# Fitting a nanobody to a charged, helical site on a rose mTERF protein

A surface that mixes positive, negative and aromatic side chains poses an awkward chemical problem. A binder must cover the nonpolar groups while finding a partner for each charge it shields from water. The target here, a putative transcription regulator of the mTERF family from Rosa, presented such a surface across its helices and loops, and the binder was a 114-residue nanobody. All structures and changes in binding were predicted by computation, and none was checked by experiment.

Target sequence: MKTLEIPEHKVPYFISNYYMFNPKVLSNVPHNTLILRAQQVPEASFPLWVCSHLLALSFDSEKVKTNVEKVISMGFDPSSTTFMKALYVVSVTNAAKWKHKMEFYEKWGWTEDDVLLAFRKNPMFMSFSVKNISAKMDFLLNKMGCQPSDLAARPDILTYSLEKQIIPRCSVIRFLQLKGLIVKEDLYIISIVHKNEKWFLERFVIKYEEQAPELQSILQGKMGLGEFGLGFDESG

Starting nanobody: QVQLVESGGGLVQVGGSLRLSCVVSGSIEDIYSVGWYRQAPGKRREMVADIYSDGITSYAGSVKGRFTISRDNAKKTSYLQMNNVKPEDTGVYYCRLVGFRVYWGQGTQVTVSS

Computed backbone of the complex, before any changes:
């Protein structure tokens, strides 16, 4: 721990995560940061990523070294923001769990190449439970009509909250389409859901609030499309 | 108004090379990806290659190692370098741009002959 320089505003978060781990396991962390330095991981990224991905550095040094070599062989640049995410996923996912995840994604229509593309773009979707991902896949593919390959190309959407971000934003878009305020064929929904909240509010809520005052309530989850006979679970 | 104009198609011999270009004109708010799709006679349009805003590329299995997608952001142009072409590469090649909408070009014919 003495090799870590944690930003002061991150100290409460680090203490909370540190308290969750066995102190003897955490004794490996200072030494394993040296392995990362040997691979030229930027010094500035250590405190932030340790606060978020500490478990990846808690294994014995041979295991960490093997995992680092694996991530580099998969094409991740040690200086990239995705490197630590990939290292975390590889560290917590054994070969059997990886095979199970591959079979799971194939069930949803992803090829092996789709899984690899998604992993290269954002490894963190692999850390979510199959139950969590199943709910998102079902909604996006079966309710919203997205294509599996489009999800693999934008895997960040699988890391968003289904209830707090995906459903509310999709509900706003569908409501506007049904009101005839936007054209269904013009929009690539995955790109829109990906945008930050300020952008989404300005383009789809504030712009139409005179014609559809319900949008704020729909976005906040206070009003569902089911109240208009438009629920997402009403398949025939 | 956004337009995609493909060029560089034509007749090429088996084992030869060809370079396709896609020039984007008009104002596009946000570009997520540019890619190439192809359609052989009697078949569905299929993905050939994509290049994403983060620089990651993706290829169909049938073209891996033979085709290379690239872009020149200053010229608003995407390129598909086709090497070691096969008869199965014959078809109409379409440029596809993804932003908040999906845009397609009109296509350019590639014919591979022996």
């Amino acid at each position: 721990m003495k090799t870590l320089e944690i930003p002061e505003h991150k100290v409460p978060y680090f203490i909370s995560n540190y308290y969750m781990f066995n102190p003897k396991v955490l004794s490996n962390v200072p030494h394993n940061t040296l392995i990362l330095r040997a691979q030229q991981v930027p010094e500035a990224s250590f405190p932030l990523w340790v606060c978020s991905h500490l478990l990846a550095l808690s294994f014995d040094s041979e295991k960490v070294k093997t995992n680092v070599e694996k991530v580099i062989s998969m094409g991740f640049d040690p200086s990239s923001t995705t490197f630590m995410k990939a290292l975390y996923v590889v560290s917590v996912t054994n070969a059997a769990k990886w095979k199970h995840k591959m079979e799971f994604y194939e069930k949803w229509g992803w090829t092996e190449d789709d899984v690899l593309l998604a992993f290269r773009k954002n490894p963190m979707f692999m850390s979510f439970s199959v139950k969590n991902i199943s709910a998102k896949m079902d909604f996006l593919l079966n309710k919203m009509g997205c294509q599996p390959s489009d999800l693999a190309a934008r895997p960040d959407i699988l890391t968003y909250s289904l209830e707090k971000q995906i459903i509310p934003r999709c509900s706003v878009i569908r409501f506007l389409q049904l009101k005839g305020l936007i054209v269904k064929e013009d929009l690539y929904i995955i790109s829109i859901v990906h945008k930050n909240e300020k952008w989404f509010l300005e383009r789809f809520v504030i712009k139409y609030e005179e014609q559809a005052p319900e949008l704020q309530s729909i976005l906040q989850g206070k009003m569902g499309l089911g109240e208009f006979g438009l629920g997402f679970d009403e398949s025939g | 108004q956004v337009q995609l104009v493909e060029s560089g198609g034509g007749l090429v011999q088996v084992g030869g090379s060809l370079r396709l270009s896609c020039v984007v004109s008009g104002s596009i708010e946000d570009i997520y990806s540019v890619g190439w799709y192809r359609q052989a006679p009697g078949k569905r349009r299929e993905m050939v290659a994509d290049i994403y805003s983060d620089g990651i590329t993706s290829y169909a299995g049938s073209v891996k190692g033979r085709f290379t997608i690239s872009r020149d952001n200053a010229k608003k142009t995407s390129y598909l370098q086709m090497n070691n072409v096969k008869p199965e590469d014959t078809g109409v090649y379409y440029c596809r741009l993804v932003g908040f909408r999906v845009y397609w070009g009109q296509g350019t014919q590639v014919t591979v002959s022996s």

Residues are numbered sequentially along each chain, without an antibody numbering scheme. Mutations always belong to the binder, and each mutant was compared with the parent sequence, the best design up to that point.

At the start, all three binding loops took part. In CDR1, E29 and D30 paired with target R203 and K195. CDR2 lay against target L117, R120 and K121, while CDR3 reached the rings of target Y188 and W199.

## 1. I56V, S58T and F100D

Incorporating I56V, S58T and F100D was predicted to reduce affinity sharply. In the parent sequence, I56 rested against target R120 and K121, S58 against target L117, and F100 against target S191, K195 and W199. The mutant could not be placed reliably, so its contacts were unknown. Putting a carboxylate where a phenyl ring had met a tryptophan was plausibly costly, though that change was not tested alone.

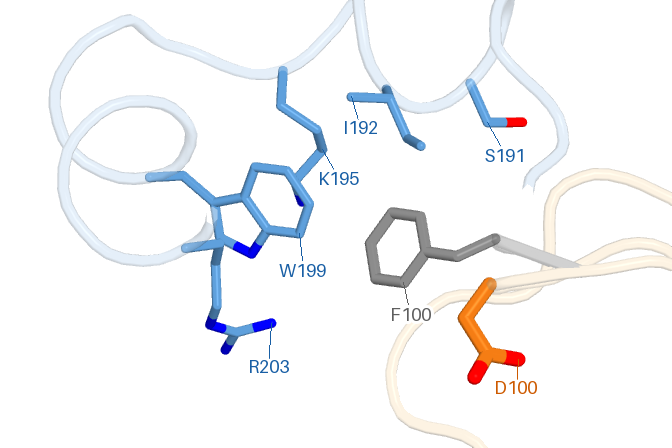
F100D laid onto the parent's pose, with the old side chain in gray, the new one in orange and target S191, K195 and W199 in blue. Throughout, dashed lines are the polar contacts of just the one model drawn; the discussion ignores those that don't recur across predictions.

## 2. D54N, I56L and F100L

With D54N, I56L and F100L, predicted affinity fell. Neutral N54 lost the salt bridge to target K121, whereas L56 kept its predecessor's contacts. L100 retained a backbone hydrogen bond to target Y188 and still met W199, but no longer reached S191 or K195. Binder V102 gained a backbone hydrogen bond to target D186, apparently too little to repay the lost charge pair and packing.

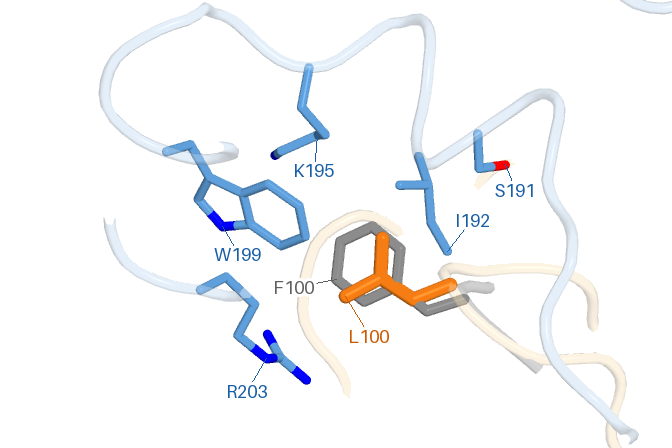
F100L beside target S191, K195 and W199.

## 3. I56Y

Introducing I56Y greatly decreased the binder's computed affinity. Isoleucine had lain against target R120 and K121, and no dependable binding arrangement emerged for tyrosine. Because this mutation stood alone, the loss could be assigned to it. A broad, rigid ring may have been hard to accommodate beside that helix.

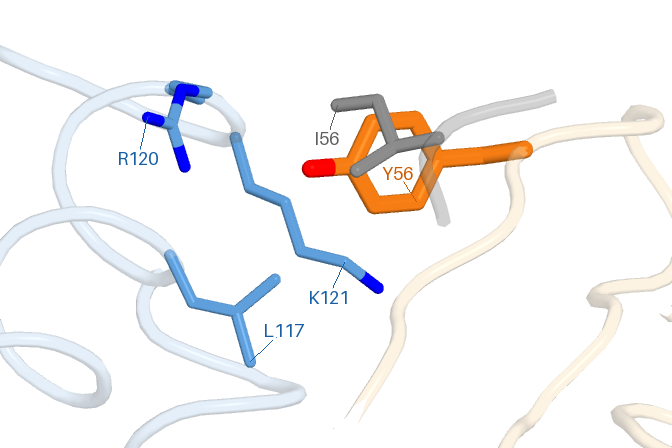
I56Y near target L117, R120 and K121.

## 4. E29D, V98L and R101D

For predicted binding, E29D, V98L and R101D were strongly detrimental. Binder E29 and R101 had formed salt bridges with target R203 and D186, and binder V98 had touched target Y188. The mutant's placement was uncertain, but shortening one acid could have strained the first bridge, and reversing a charge could have turned the second into repulsion.

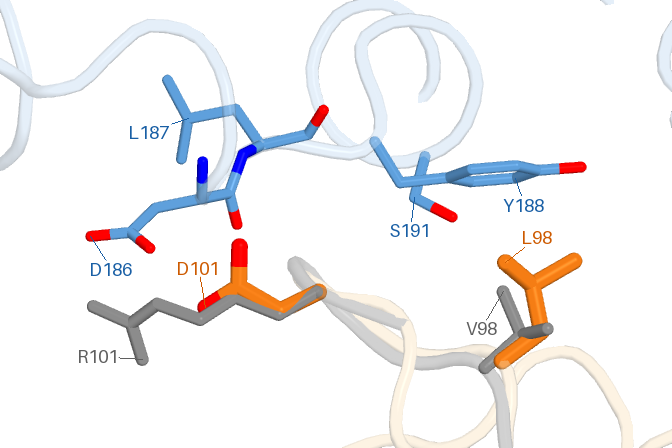
R101D and V98L laid onto the parent's pose, near target D186, L187 and Y188.

## 5. Y32I, D54Y and I56W

The binder was altered by Y32I, D54Y and I56W. Its modelled grip loosened greatly, leaving no trustworthy complex. The mutations removed the groups with which Y32 had hydrogen-bonded to target A153 and R154, and D54 had paired with target K121. Tryptophan also put a large ring at position 56, perhaps repeating the problem of I56Y.

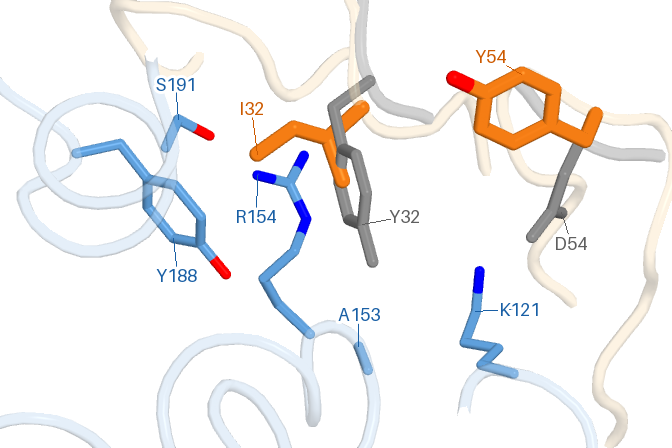
Y32I and D54Y laid onto the parent's pose, near target K121, A153 and R154.

## 6. E29K, G99N and R101Y

Incorporating E29K, G99N and R101Y was expected to cut affinity severely. Neither the salt bridge from binder E29 to target R203 nor that from binder R101 to target D186 could survive these substitutions. G99 had bonded to target S191 through its backbone. Lost charge matching was a reasonable explanation, though no reliable structure was available to support it.

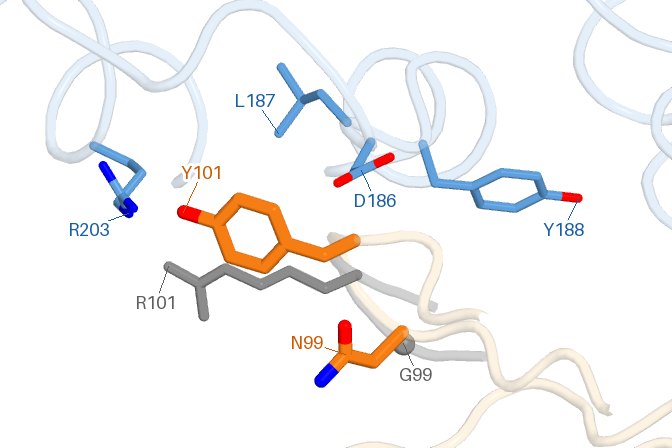
R101Y and G99N with target D186, Y188 and R203.

## 7. G99S

With G99S, predicted affinity stayed about where it was. The hydrogen bond to target S191 persisted, as it used the backbone that both amino acids share. Binder F100 exchanged contact with target K195 for L187, and binder Y32 gained a hydrogen bond to target K121. A small side chain seemed tolerable at position 99, but the parent sequence kept glycine.

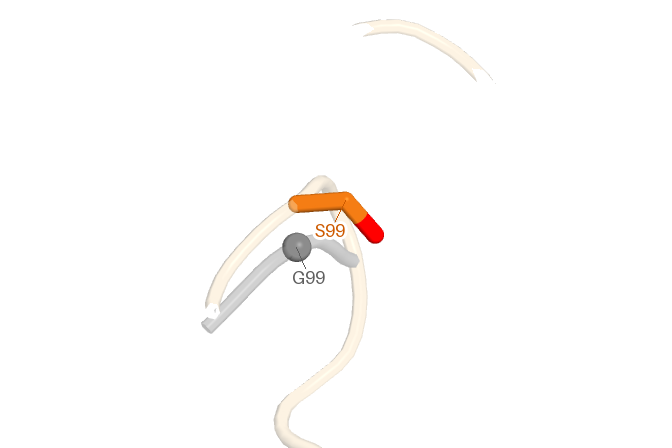
G99S, with no target residue close enough to be drawn.

## 8. I56M, S58L and R96K

Introducing I56M, S58L and R96K decreased computed affinity steeply, and the binding geometry became uncertain. The first two changed side chains that had leaned on target L117, R120 and K121. Binder R96 had paired with target D150, and lysine preserved its charge but not its reach or hydrogen-bonding geometry. The earlier contacts did not reveal which change mattered.

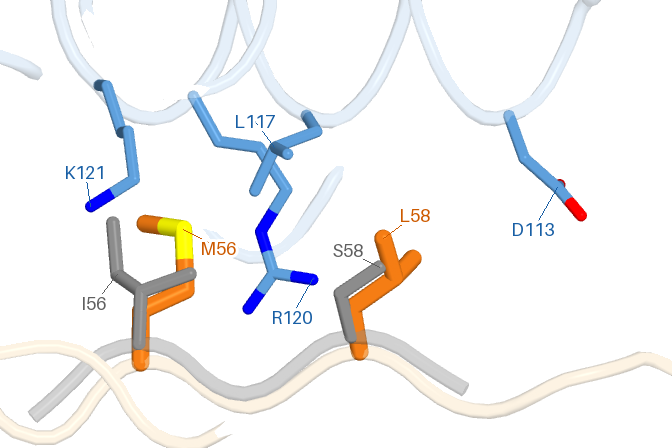
I56M and S58L near target D113, L117, R120 and K121.

## 9. Y32E, S33K and F100Y

As far as predicted binding went, Y32E, S33K and F100Y were beneficial. E32 replaced tyrosine's hydrogen bonds to target A153 and R154 with a salt bridge to R154, a hydrogen bond to S191 and packing against Y188. Where S33 had lacked a steady partner, K33 paired with target D150. Adjacent, opposite charges on the binder thus complemented two on the target.

Y100 kept the backbone bond to target Y188 and the contact with W199, while its other packing shifted from target S191 and K195 to the more hydrophobic I192 and F204. Binder V102 gained a backbone bond to target D186, although binder Y52 left target L117 and K121. Both charge pairing and ring burial may have helped, and all three mutations entered the parent sequence.

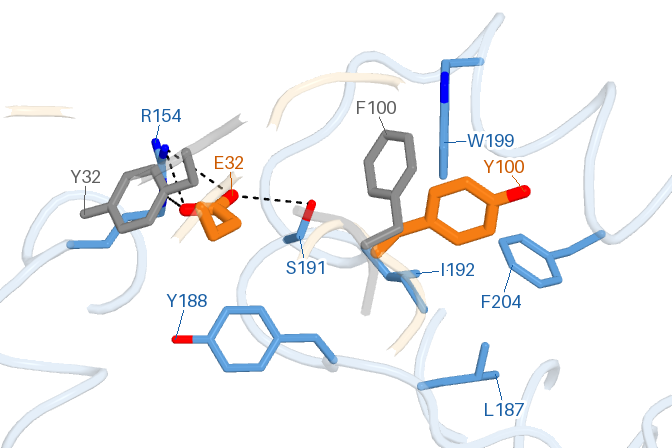
F100Y and Y32E among target R154, Y188, I192, W199 and F204.

## 10. Y52S, D54Y and R101Y

The binder next received Y52S, D54Y and R101Y. Its predicted hold weakened drastically, and no credible placement was found. Binder Y52 had by now been hydrogen-bonding to target D150 and lying against A153, while binder D54 paired with target K121. Since R101 had only grazed target D186 and L187, the CDR2 changes were plausible suspects.

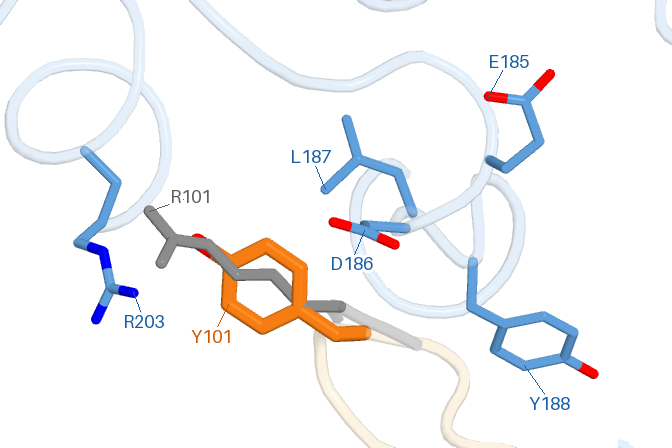
R101Y beside target E185, D186 and L187.

## 11. S58Y

Incorporating S58Y was predicted to boost affinity. Serine had no lasting target contact in this parent sequence, whereas tyrosine packed against target D114 and S149 and hydrogen-bonded to D114. The longer side chain apparently spanned a gap, supplying both a ring surface and a polar tip. This single mutation was carried forward.

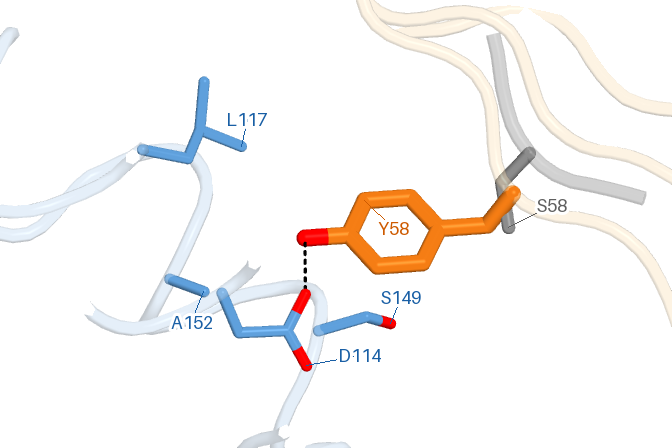
S58Y with target D114, L117, S149 and A152.

## 12. V34Q, D54A and I56G

With V34Q, D54A and I56G, modelled affinity rose. A54 gave up the salt bridge to target K121 and instead nestled against K121 and A153. G56 only brushed target L117, where isoleucine had packed, and position 34 had no steady target contact before or after.

Meanwhile, binder Y52 gained packing with target S149 and a hydrogen bond to the D150 backbone, and binder Y100 reached target L187. Smaller CDR2 side chains may have let their neighbours settle closer, although an indirect effect of Q34 could not be excluded. All three joined the parent sequence.

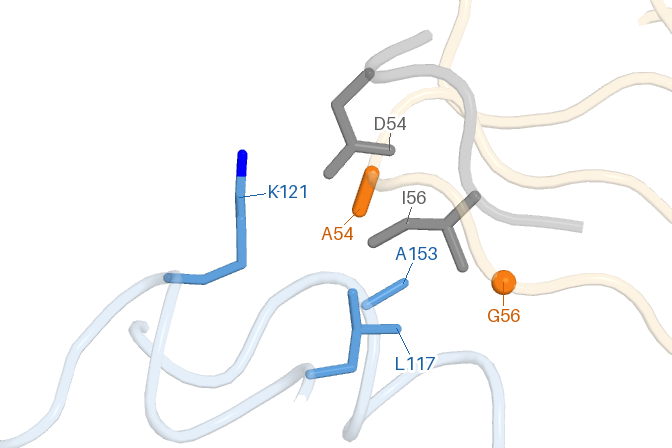
D54A and I56G near target L117, K121 and A153.

## 13. A54S, G99H and Y100N

Introducing A54S, G99H and Y100N greatly decreased predicted affinity. S54 lost alanine's contacts, and H99, like glycine, merely skimmed the target. N100 made only glancing contact, where tyrosine had fitted among target L187, I192, W199 and F204. Binder E29 also lost its bonds to target W199 and R203, suggesting that the ring had helped to steady the surrounding interface.

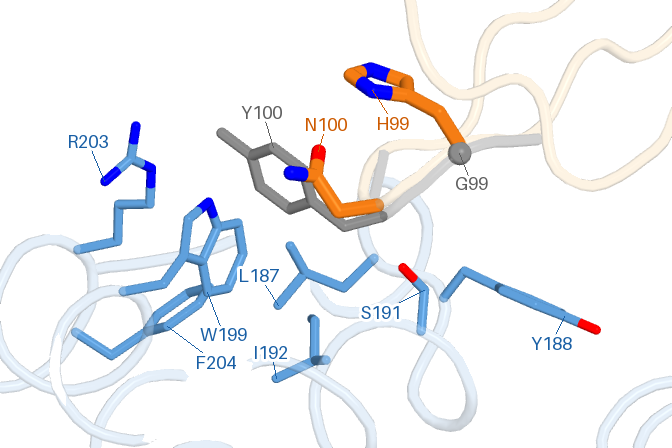
Y100N and G99H among target Y188, S191, W199 and F204.

## 14. D30E, Y52Q and V102H

For computed binding, D30E, Y52Q and V102H were highly detrimental. E30 kept the salt bridge to target K195 and added one to R154, while H102 added contacts with target L187 and Y188. Q52 still reached target S149 and A153 but lost all of tyrosine's interactions with D150. That loss may have outweighed the gains, though the contacts did not fully explain so large a drop.

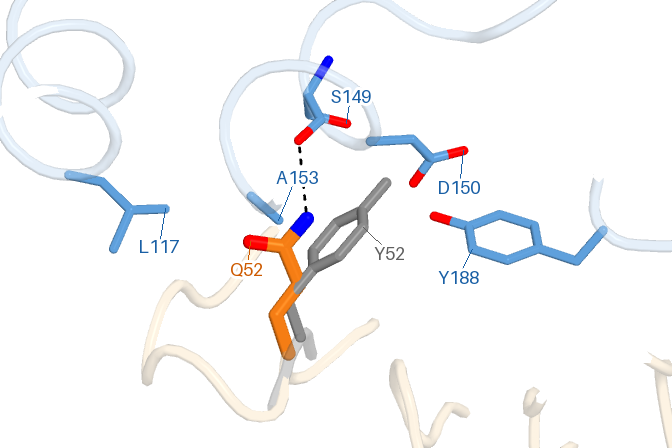
Y52Q beside target S149, D150 and A153.

## 15. Y52P, Y100T and R101Y

The binder was changed by Y52P, Y100T and R101Y. Its predicted grip became far looser. P52 made no steady contact, and T100 kept only the backbone bond to target Y188. Y101 lay against target D186 and L187, but the binder shifted, breaking the bridge from its D30 to target K195 and bringing its D50 near the like-charged target D150. Losing two anchoring rings probably allowed the slip, and the mutant was not retained.

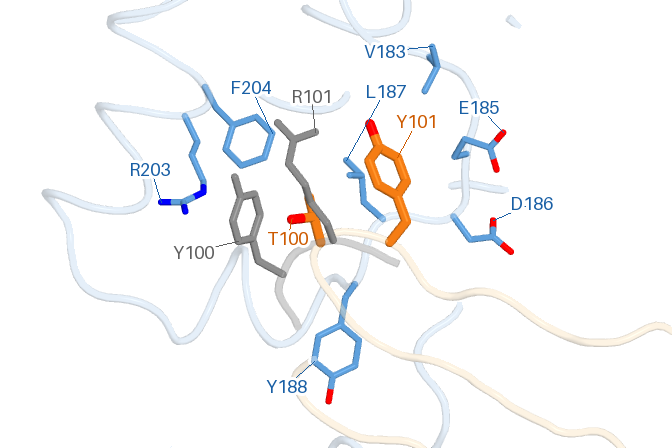
Y100T and R101Y near target D186, L187, Y188 and F204.

## What the predictions favored

The best design was mutant 12, carrying Y32E, S33K, V34Q, D54A, I56G, S58Y and F100Y. Its interface was modelled confidently, and it was predicted to bind far better than the starting nanobody.

Final sequence: QVQLVESGGGLVQVGGSLRLSCVVSGSIEDIEKQGWYRQAPGKRREMVADIYSAGGTYYAGSVKGRFTISRDNAKKTSYLQMNNVKPEDTGVYYCRLVGYRVYWGQGTQVTVSS

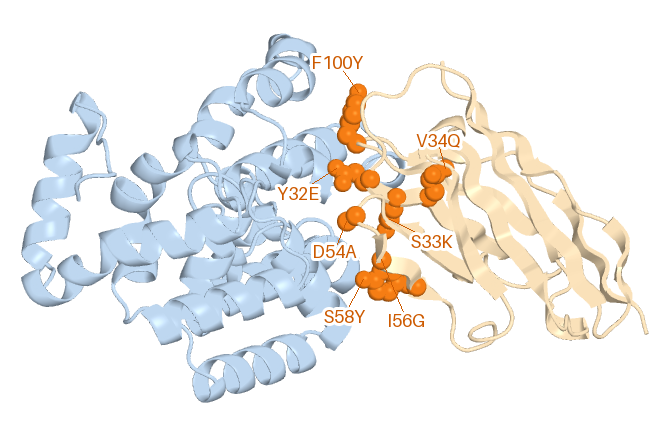
The final complex, with the target in pale blue, the binder in pale orange and side chains that differ from the start as orange spheres.

The predictions favored three binder tyrosines: Y100 among target L187, I192, W199 and F204, Y52 against target S149, D150 and A153, and Y58 reaching target D114. Only Y58 had its benefit isolated. They also favored matched charges in CDR1, with acids at 29, 30 and 32 facing target R203, K195 and R154, and lysine at 33 facing target D150. Small residues suited binder positions 54 and 56 in combination, while V98 and backbone hydrogen bonds from positions 100 and 102 held CDR3 along the target loop containing D186 and Y188.

The predictions argued against a bulky ring at 56 and, on the less direct evidence of combined mutations, against removing the rings at 52 or 100 or reversing a paired charge. At this site, they favored keeping the aromatic anchors seated over adding contacts at their expense.